# Side-chain swaps in a minibinder against a Shewanella lipocalin-like protein

The target was a lipocalin-like domain-containing protein from an uncultured Shewanella species, possibly represented by a single domain. Its site brought together the N-terminal segment, an internal strand with its adjoining turn, and the C-terminal strand.

Target sequence: MMKIQKESLINTYKLISLENRHVTGEITYPLGSDATGILNYTANGFYFIHLMANNRPFHKENNLLSGTLEEIERSYRSYFSYAGTFHIEDNDIIHHVTYSSLPNWANTDQRRTIKWNQKQLMLSAKNVYINNELVEPYVIWEPISTKSI

Starting minibinder, 92 residues: SEEVAQIIFLHNGERLVLRLNEKQAKELEKLYEAGKIEEIFDASRDVLDEKYEKGEVTKEEYEDFAEALDEYYELYKKGEATVYLVPLWSDN

The predicted pose of the binder on its target:
């Protein structure tokens, strides 16, 4: 049976879309419909994911690890990142999380259904809590450099 | 025909990808599971030729891809490229 091999994923990808799909059929965009991001799978078995809303307001001061409560909350809600090691189980990719902007994900496994749709890599999950709702995140990535016909 | 799989040729973070219909995918899968990677390069050239004959790619796209495929074959012989066959999904 044909399966996606771990090594076939090695590349750098740009974010095409980040959607939350709801049981009602509604689609929402947790970082806006114009969110950006980068995904990297490395040859030595690491992955890095950065997801960022467009047009993030600056803090009043250029002061790392600082800001008003409102500035900190807004900046946290508009950016999500995690990284670690990965492996494949059938048609799923398991992201073992070592680094995460949400502390609760650290030292956990995050399972994603993984599929290719032409030149786009599609990752989805079920039963993820995002902003107090149980949703199915559906993330589309595209390799930065690919020659495909 | 609906495309159901793709062959990925990978070198140094860059990739060359050939999408396959059901008949092509079945042929390539037999070679892949048998570990006959050099024969996959030959079969991939046949797929490229078929796409050109059907008008699915322009002459320029055909020539550019054929050149890239030859380059990847030389890289493969040096142990610097790898080949993977993966399924292709459609929500249609």
């Amino acid at each position: 049976m044909m399966k996606i091999q771990k090594e076939s994923l090695i590349n750098t990808y740009k974010l095409i879309s980040l959607e939350n799909r709801h049981v009602t059929g509604e689609i929402t965009y947790p970082l806006g419909s114009d969110a950006t991001g980068i995904l990297n799978y490395t040859a030595n078995g690491f992955y890095f994911i950065h997801l960022m809303a467009n047009n993030r307001p600056f803090h009043k001061e250029n002061n790392l690890l600082s800001g008003t409560l409102e500035e900190i909350e807004r900046s946290y809600r508009s950016y999500f990142s995690y990284a670690g090691t990965f492996h494949i189980e059938d048609n799923d990719i398991i992201h073992h999380v070592t680094y995460s902007s949400l502390p609760n994900w650290a030292n956990t496994d995050q399972r994603r259904t993984i599929k290719w749709n032409q030149k786009q890599l599609m990752l989805s999950a079920k039963n993820v809590y995002i902003n107090n709702e149980l949703v199915e995140p559906y993330v589309i990535w595209e390799p930065i450099s690919t020659k495909s016909i | 025909s609906e495309e159901v799989a793709q062959i990925i040729f990978l070198h140094n973070g860059e990739r060359l990808v050939l999408r396959l219909n059901e008949k092509q995918a079945k042929e390539l899968e037999k070679l892949y599971e048998a570990g006959k990677i050099e024969e996959i390069f030959d079969a991939s050239r046949d797929v490229l030729d078929e796409k050109y004959e059907k008008g699915e790619v322009t002459k320029e796209e055909y020539e550019d891809f054929a050149e890239a495929l030859d380059e990847y074959y030389e890289l493969y012989k040096k142990g610097e490229a790898t080949v993977y066959l993966v399924p292709l999904w459609s929500d249609n």

All structures and binding effects described here were computational predictions, not measurements. Each candidate was made from, and compared with, the best design so far.

## 1. Candidate V86F

V86F, in the binder's third strand, was inferior by the score. Val86 had rested against target Ile4 and Trp116, and the variant could not be placed reliably. A phenyl ring may have been too bulky for that space.

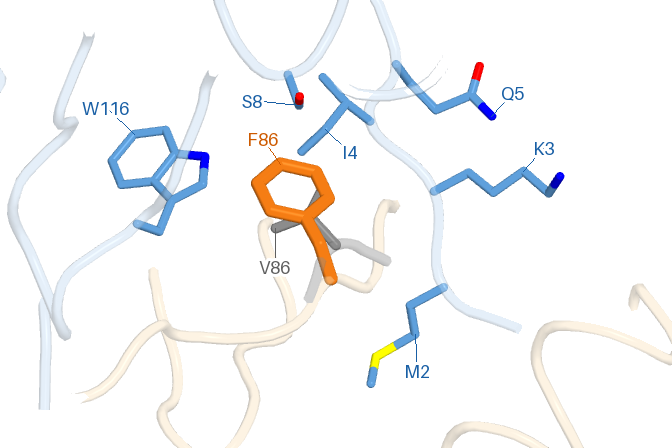
V86F near target Ile4 and Trp116, with the old side chain gray, the new one orange and target residues blue. These views use one predicted model apiece and draw its polar contacts as dashes; the discussion ignores those that don't recur across predictions.

## 2. Candidate R19K, L85M

R19K with L85M was expected to be a weaker binder. In the binder's second strand, Arg19 had hydrogen-bonded to target Ser148 and lain against Gln118 and Ile149. Binder Leu85 had touched target Met2. Both swaps were conservative, but no dependable complex emerged, and neither could be blamed alone.

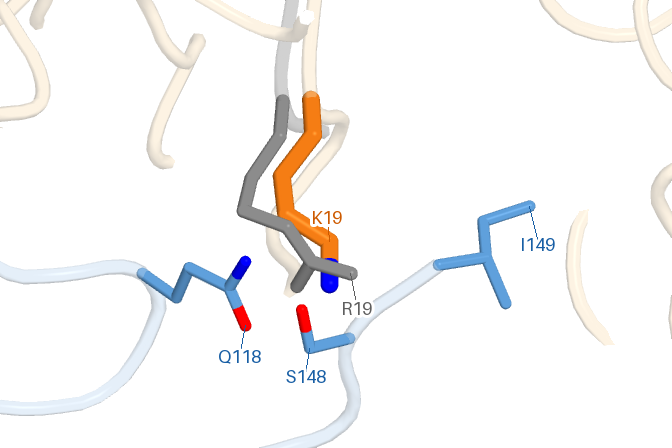
R19K beside target Gln118, Ser148 and Ile149.

## 3. Candidate E14D, L18A, Y84S

The score rated E14D, L18A and Y84S together as inferior. Binder Glu14 had only grazed the target, whereas Leu18 had contacted target Ile149 and Tyr84 had covered target Gln5, Glu7 and Ser8. The binding mode became uncertain, plausibly because two large packing side chains were shortened.

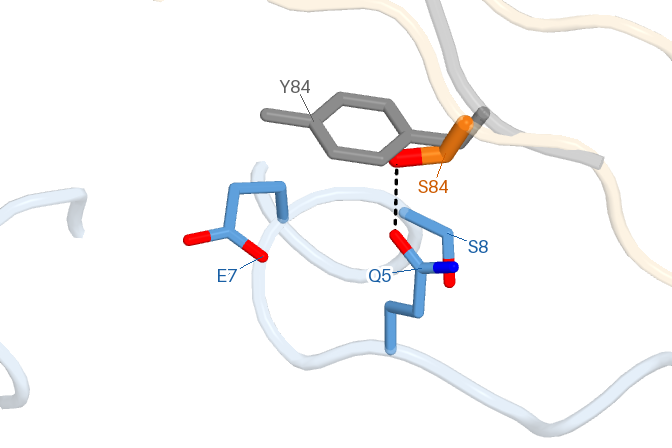
Y84S with target Gln5, Glu7 and Ser8.

## 4. Candidate D64Q, L88I

D64Q plus L88I gave an expected weaker binder. Helical Asp64 of the binder had been marginal to the interface, while Leu88, in its tail, had lain along target Trp116, Asn117 and Gln118. Isoleucine branches nearer the backbone and may have fitted less well, but no reliable model was available to check this.

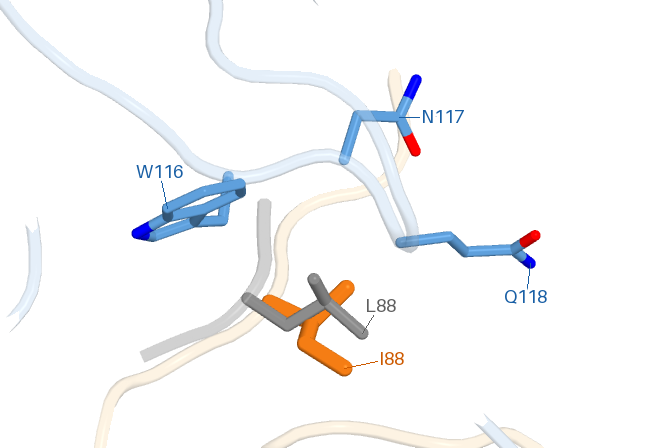
L88I next to target Trp116, Asn117 and Gln118.

## 5. Candidate R15Q, W89D, S90N

The combination of R15Q, W89D and S90N was superior by the score and was carried forward. Binder Arg15 had hydrogen-bonded to the backbone of target Ser8 and reached Trp116. Gln15 instead hydrogen-bonded to target Asn11 and added backbone pairing with Ser145 to that with Lys147.

In the binder's tail, Asp89 kept the tryptophan's contact with target Lys115 and its backbone bond to Trp116, so the large ring appeared dispensable. Asn90 had no persistent partner yet, and Asp91 lost its hydrogen bond to target Tyr138. No swap could be credited separately.

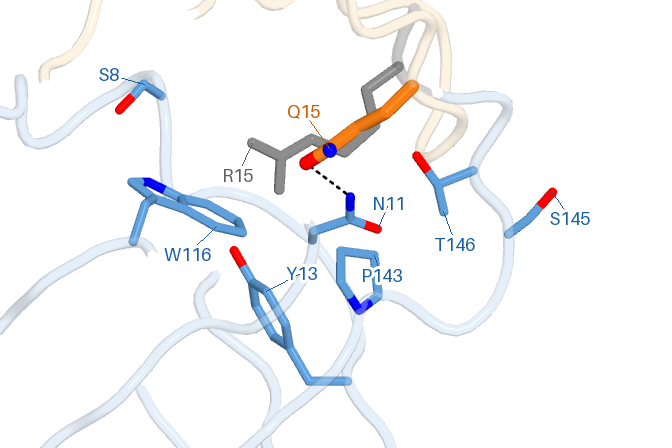
R15Q among target Ser8, Asn11, Trp116, Ser145 and Thr146.

## 6. Candidate T82S

T82S was expected to be a stronger binder and became the best design so far. Neither side chain at this third-strand position steadily touched the target. The backbone of binder Asp91 gained a hydrogen bond to target Asn117, but local contacts did not explain the improvement.

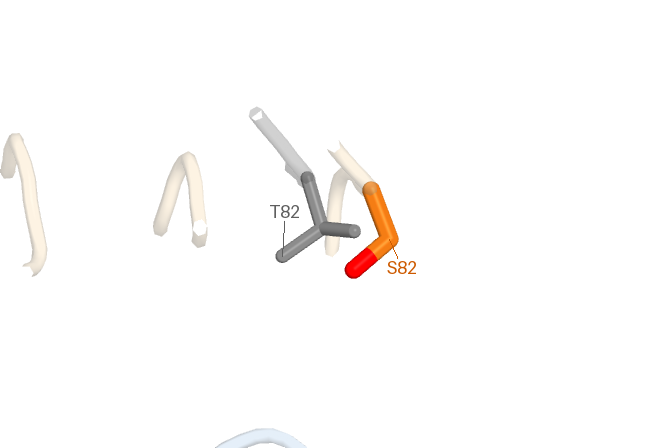
T82S, with no target residue close enough to be drawn.

## 7. Candidate E33K, L48I, A68S

Combining E33K, L48I and A68S produced a design far inferior by the score. These helical binder residues had merely brushed target Met1, Ile149 and Lys147, respectively. Such slight contacts did not account for the loss of a well-defined complex.

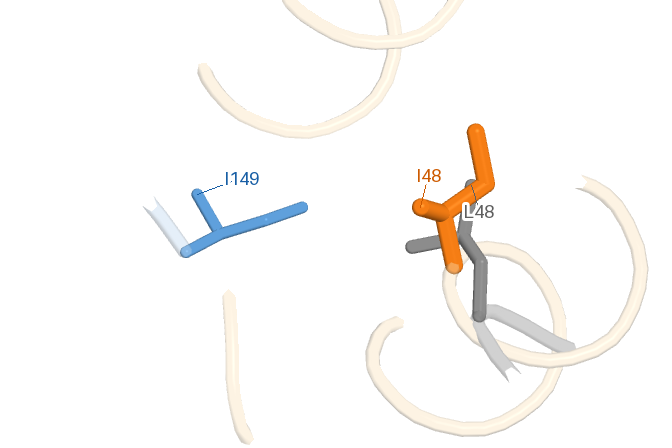
L48I near target Ile149.

## 8. Candidate Y84Q, N90L

With Y84Q and N90L, a much weaker binder was expected. The swaps removed the binder's ring from target Gln5, Glu7 and Ser8, along with an amide that by then hydrogen-bonded to the backbone of target Gln118. Leucine's side chain cannot make that bond. Either loss could have left the placement unresolved.

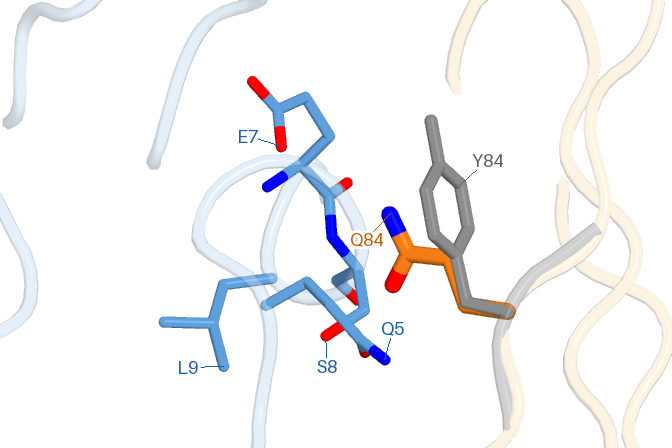
Y84Q laid onto the earlier design's pose, near target Gln5, Glu7 and Ser8.

## 9. Candidate E33D

E33D, in the binder's first helix, proved superior by the score and was retained. Glu33 had skimmed target Met1, and the shorter aspartate had no lasting contact. In the binder's tail, Asp89 gained a backbone hydrogen bond to target Lys115, and Asp91 settled against target Asn117. Any benefit was presumably indirect.

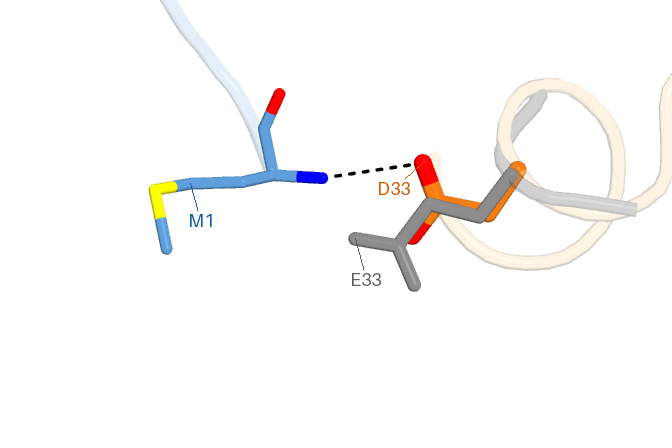
E33D near target Met1.

## 10. Candidate Y32T, D33Y, D91N

Y32T, D33Y and D91N together were far inferior by the score. Binder Tyr32 had hydrogen-bonded to target Gln5, Asp33 had lacked a partner, and Asp91 had formed a salt bridge with target Lys115. Threonine has less reach than tyrosine, and asparagine is uncharged. Both changes may have mattered, though the complex was too uncertain to tell.

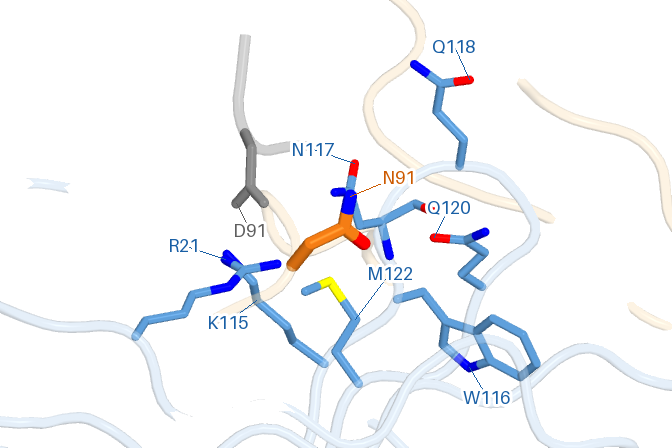
D91N laid onto the earlier design's pose, near target Lys115 and Asn117.

## 11. Candidate R19F, Y84F

The pair R19F and Y84F was expected to be a stronger binder and became the best design so far. Binder Phe19 gave up arginine's hydrogen bond to target Ser148 but spread across Gln118, Lys119, Ser148 and Ile149, keeping the backbone pairing with Ile149. A flat ring may have suited the carbon-rich parts of these side chains.

Binder Phe84 covered the same target residues as tyrosine, suggesting that the hydroxyl was unnecessary. Elsewhere, binder Leu48 and Phe65 gained contacts with the target's C-terminal strand, while Leu85 lost its backbone bond to target Gln5 and Val86 loosened from target Ile4. The gain belonged to the swaps jointly.

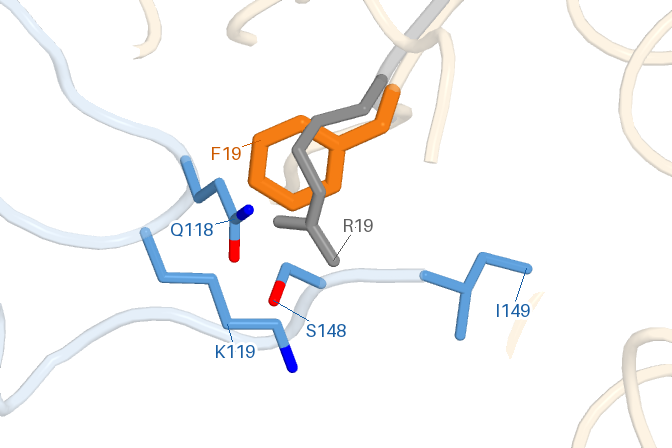
R19F with target Gln118, Lys119, Ser148 and Ile149.

## 12. Candidate D89N, N90G

A much weaker binder was expected from D89N with N90G. Binder Asn89 kept the backbone pairing with target Trp116 but lost aspartate's contacts with Lys115. Gly90 lacked the hydrogen bond to target Gln118, and binder Asp91 lost packing and a backbone bond with target Asn117. Less charge and more flexibility may together have loosened the tail.

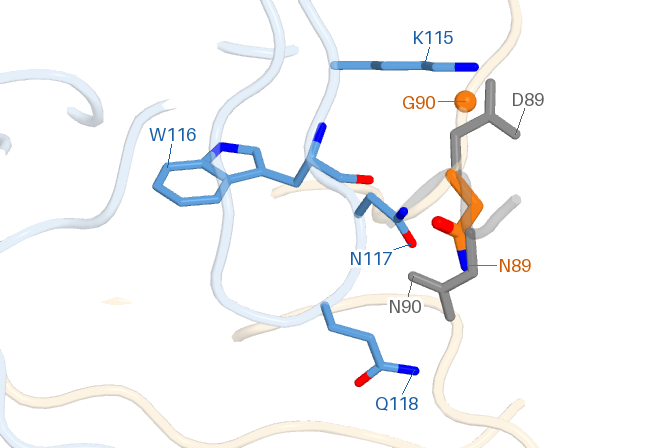
D89N and N90G beside target Lys115, Trp116, Asn117 and Gln118.

## 13. Candidate D91E

D91E was about level by the score and was not adopted. The binder's longer acid formed a salt bridge with target Arg21 instead of Lys115, stayed against Asn117 and reached Met122. Binder Asp89 lost its backbone bond to target Lys115. The exchanges apparently balanced out.

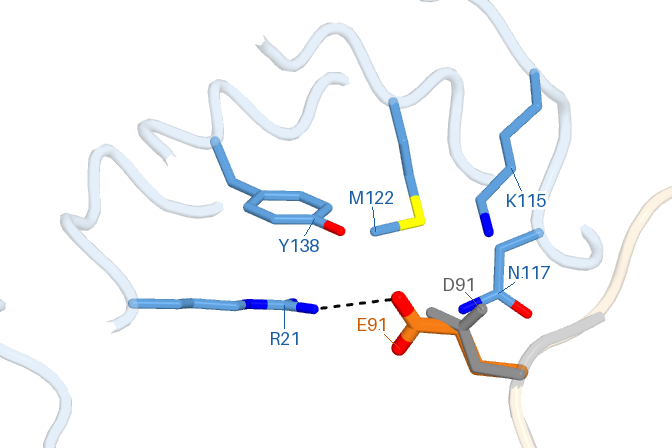
D91E among target Arg21, Lys115, Asn117 and Met122.

## 14. Candidate E14S, P87K

By the score, E14S with P87K was far inferior. Binder Glu14 had scarcely met target Ser145, while Pro87 had sat against target Met2 and Lys3. The variant had no trustworthy orientation. Losing proline's rigid ring at the end of the third strand was a possible cause.

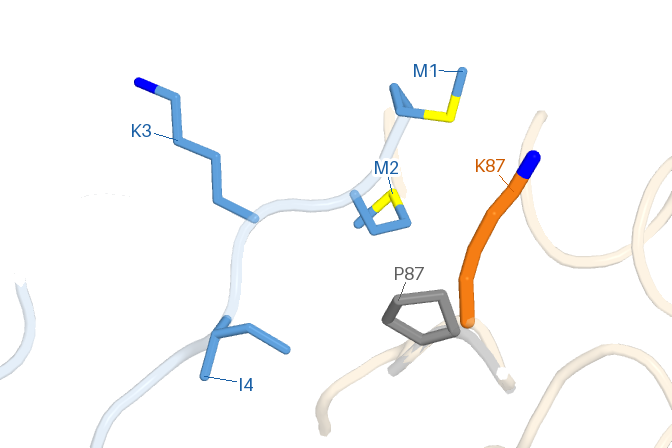
P87K near target Met2 and Lys3.

## 15. Candidate F84L, L85V, V86A

F84L, L85V and V86A yielded an expected much weaker binder. Phe84 and Leu85 had covered the target's N-terminal segment, which Val86 by then touched only lightly. Shrinking all three probably left the binder's third strand too little surface to hold a defined position.

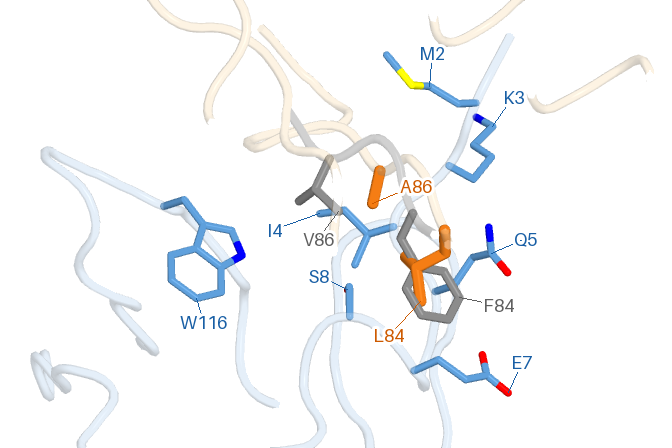
F84L and V86A facing target Met2, Ile4, Gln5, Glu7, Ser8 and Trp116.

## 16. Candidate Q15I

Q15I alone was far inferior by the score. Binder Gln15 had by then hydrogen-bonded to target Asn11 and to the backbones of Ser8 and Ile10. The variant was not reliably docked. Unlike glutamine or the original arginine, isoleucine has no side-chain hydrogen-bond donor, which likely left this polar spot unsatisfied.

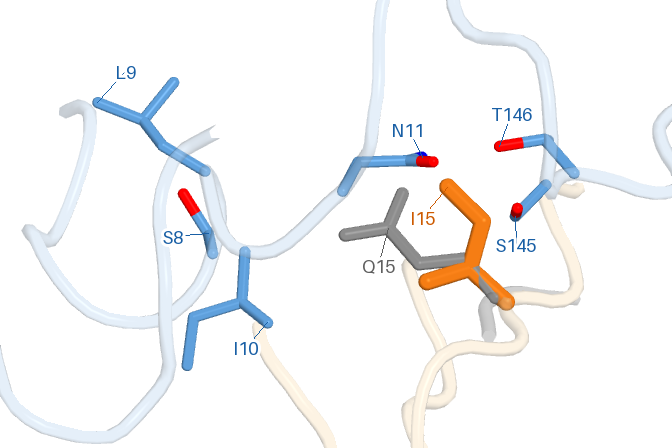
Q15I laid onto the earlier design's pose, near target Ser8, Ile10 and Asn11.

## 17. Candidate P87Y, N90E

P87Y with N90E was expected to be a much weaker binder. The swaps replaced the binder's proline against target Met2 and Lys3 and its amide bonded to the backbone of target Gln118. Tyrosine is bulkier and less constraining than proline, and charged glutamate cannot donate that bond. Without a credible complex, their contributions remained unclear.

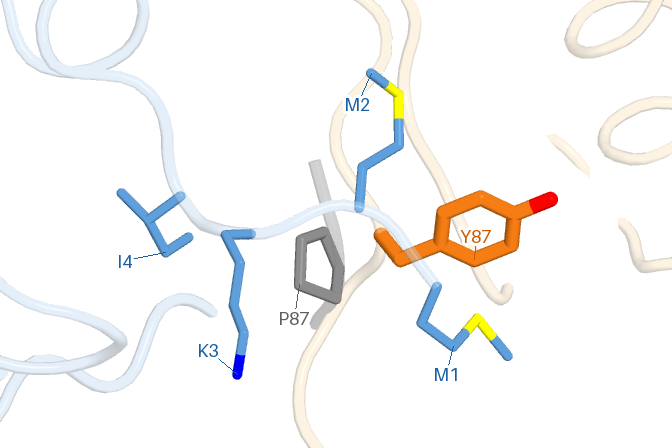
P87Y near target Met2 and Lys3.

## The resulting design

Candidate 11 was the best overall, carrying R15Q, R19F, E33D, T82S, Y84F, W89D and S90N. It was far superior to the start by the score, and its interface was predicted with confidence.

Final sequence: SEEVAQIIFLHNGEQLVLFLNEKQAKELEKLYDAGKIEEIFDASRDVLDEKYEKGEVTKEEYEDFAEALDEYYELYKKGEASVFLVPLDNDN

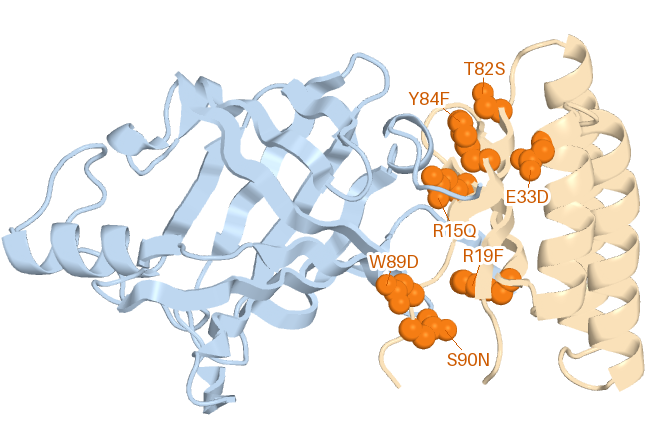
The final complex, with the target pale blue, the binder pale orange and side chains differing from the start as orange spheres.

## What the predictions favored

The predictions favored a binder strand, residues 15 to 19, paired backbone to backbone with target Ser145, Lys147 and Ile149. Binder position 15 needed a hydrogen-bond donor such as glutamine, and the best design had phenylalanine at 19. Binder Leu18, Leu48, Val57 and Phe65 gave target Ile149 nonpolar surroundings.

Against the target's N-terminal segment, the favored binder residues were an aromatic at 84, leucine at 85, compact valine at 86 and proline at 87. Along target Lys115 to Gln118, they were Leu88, Asp89, Asn90 and either acid at 91. Asp33 and Ser82 helped the binder's score without steady target contacts.

The clearest swaps to avoid were isoleucine at binder position 15 and phenylalanine at 86. Shrinking the binder's third-strand side chains, replacing Pro87 or Asn90, and neutralizing its tail acids were also disfavored, although each was tested only alongside other swaps.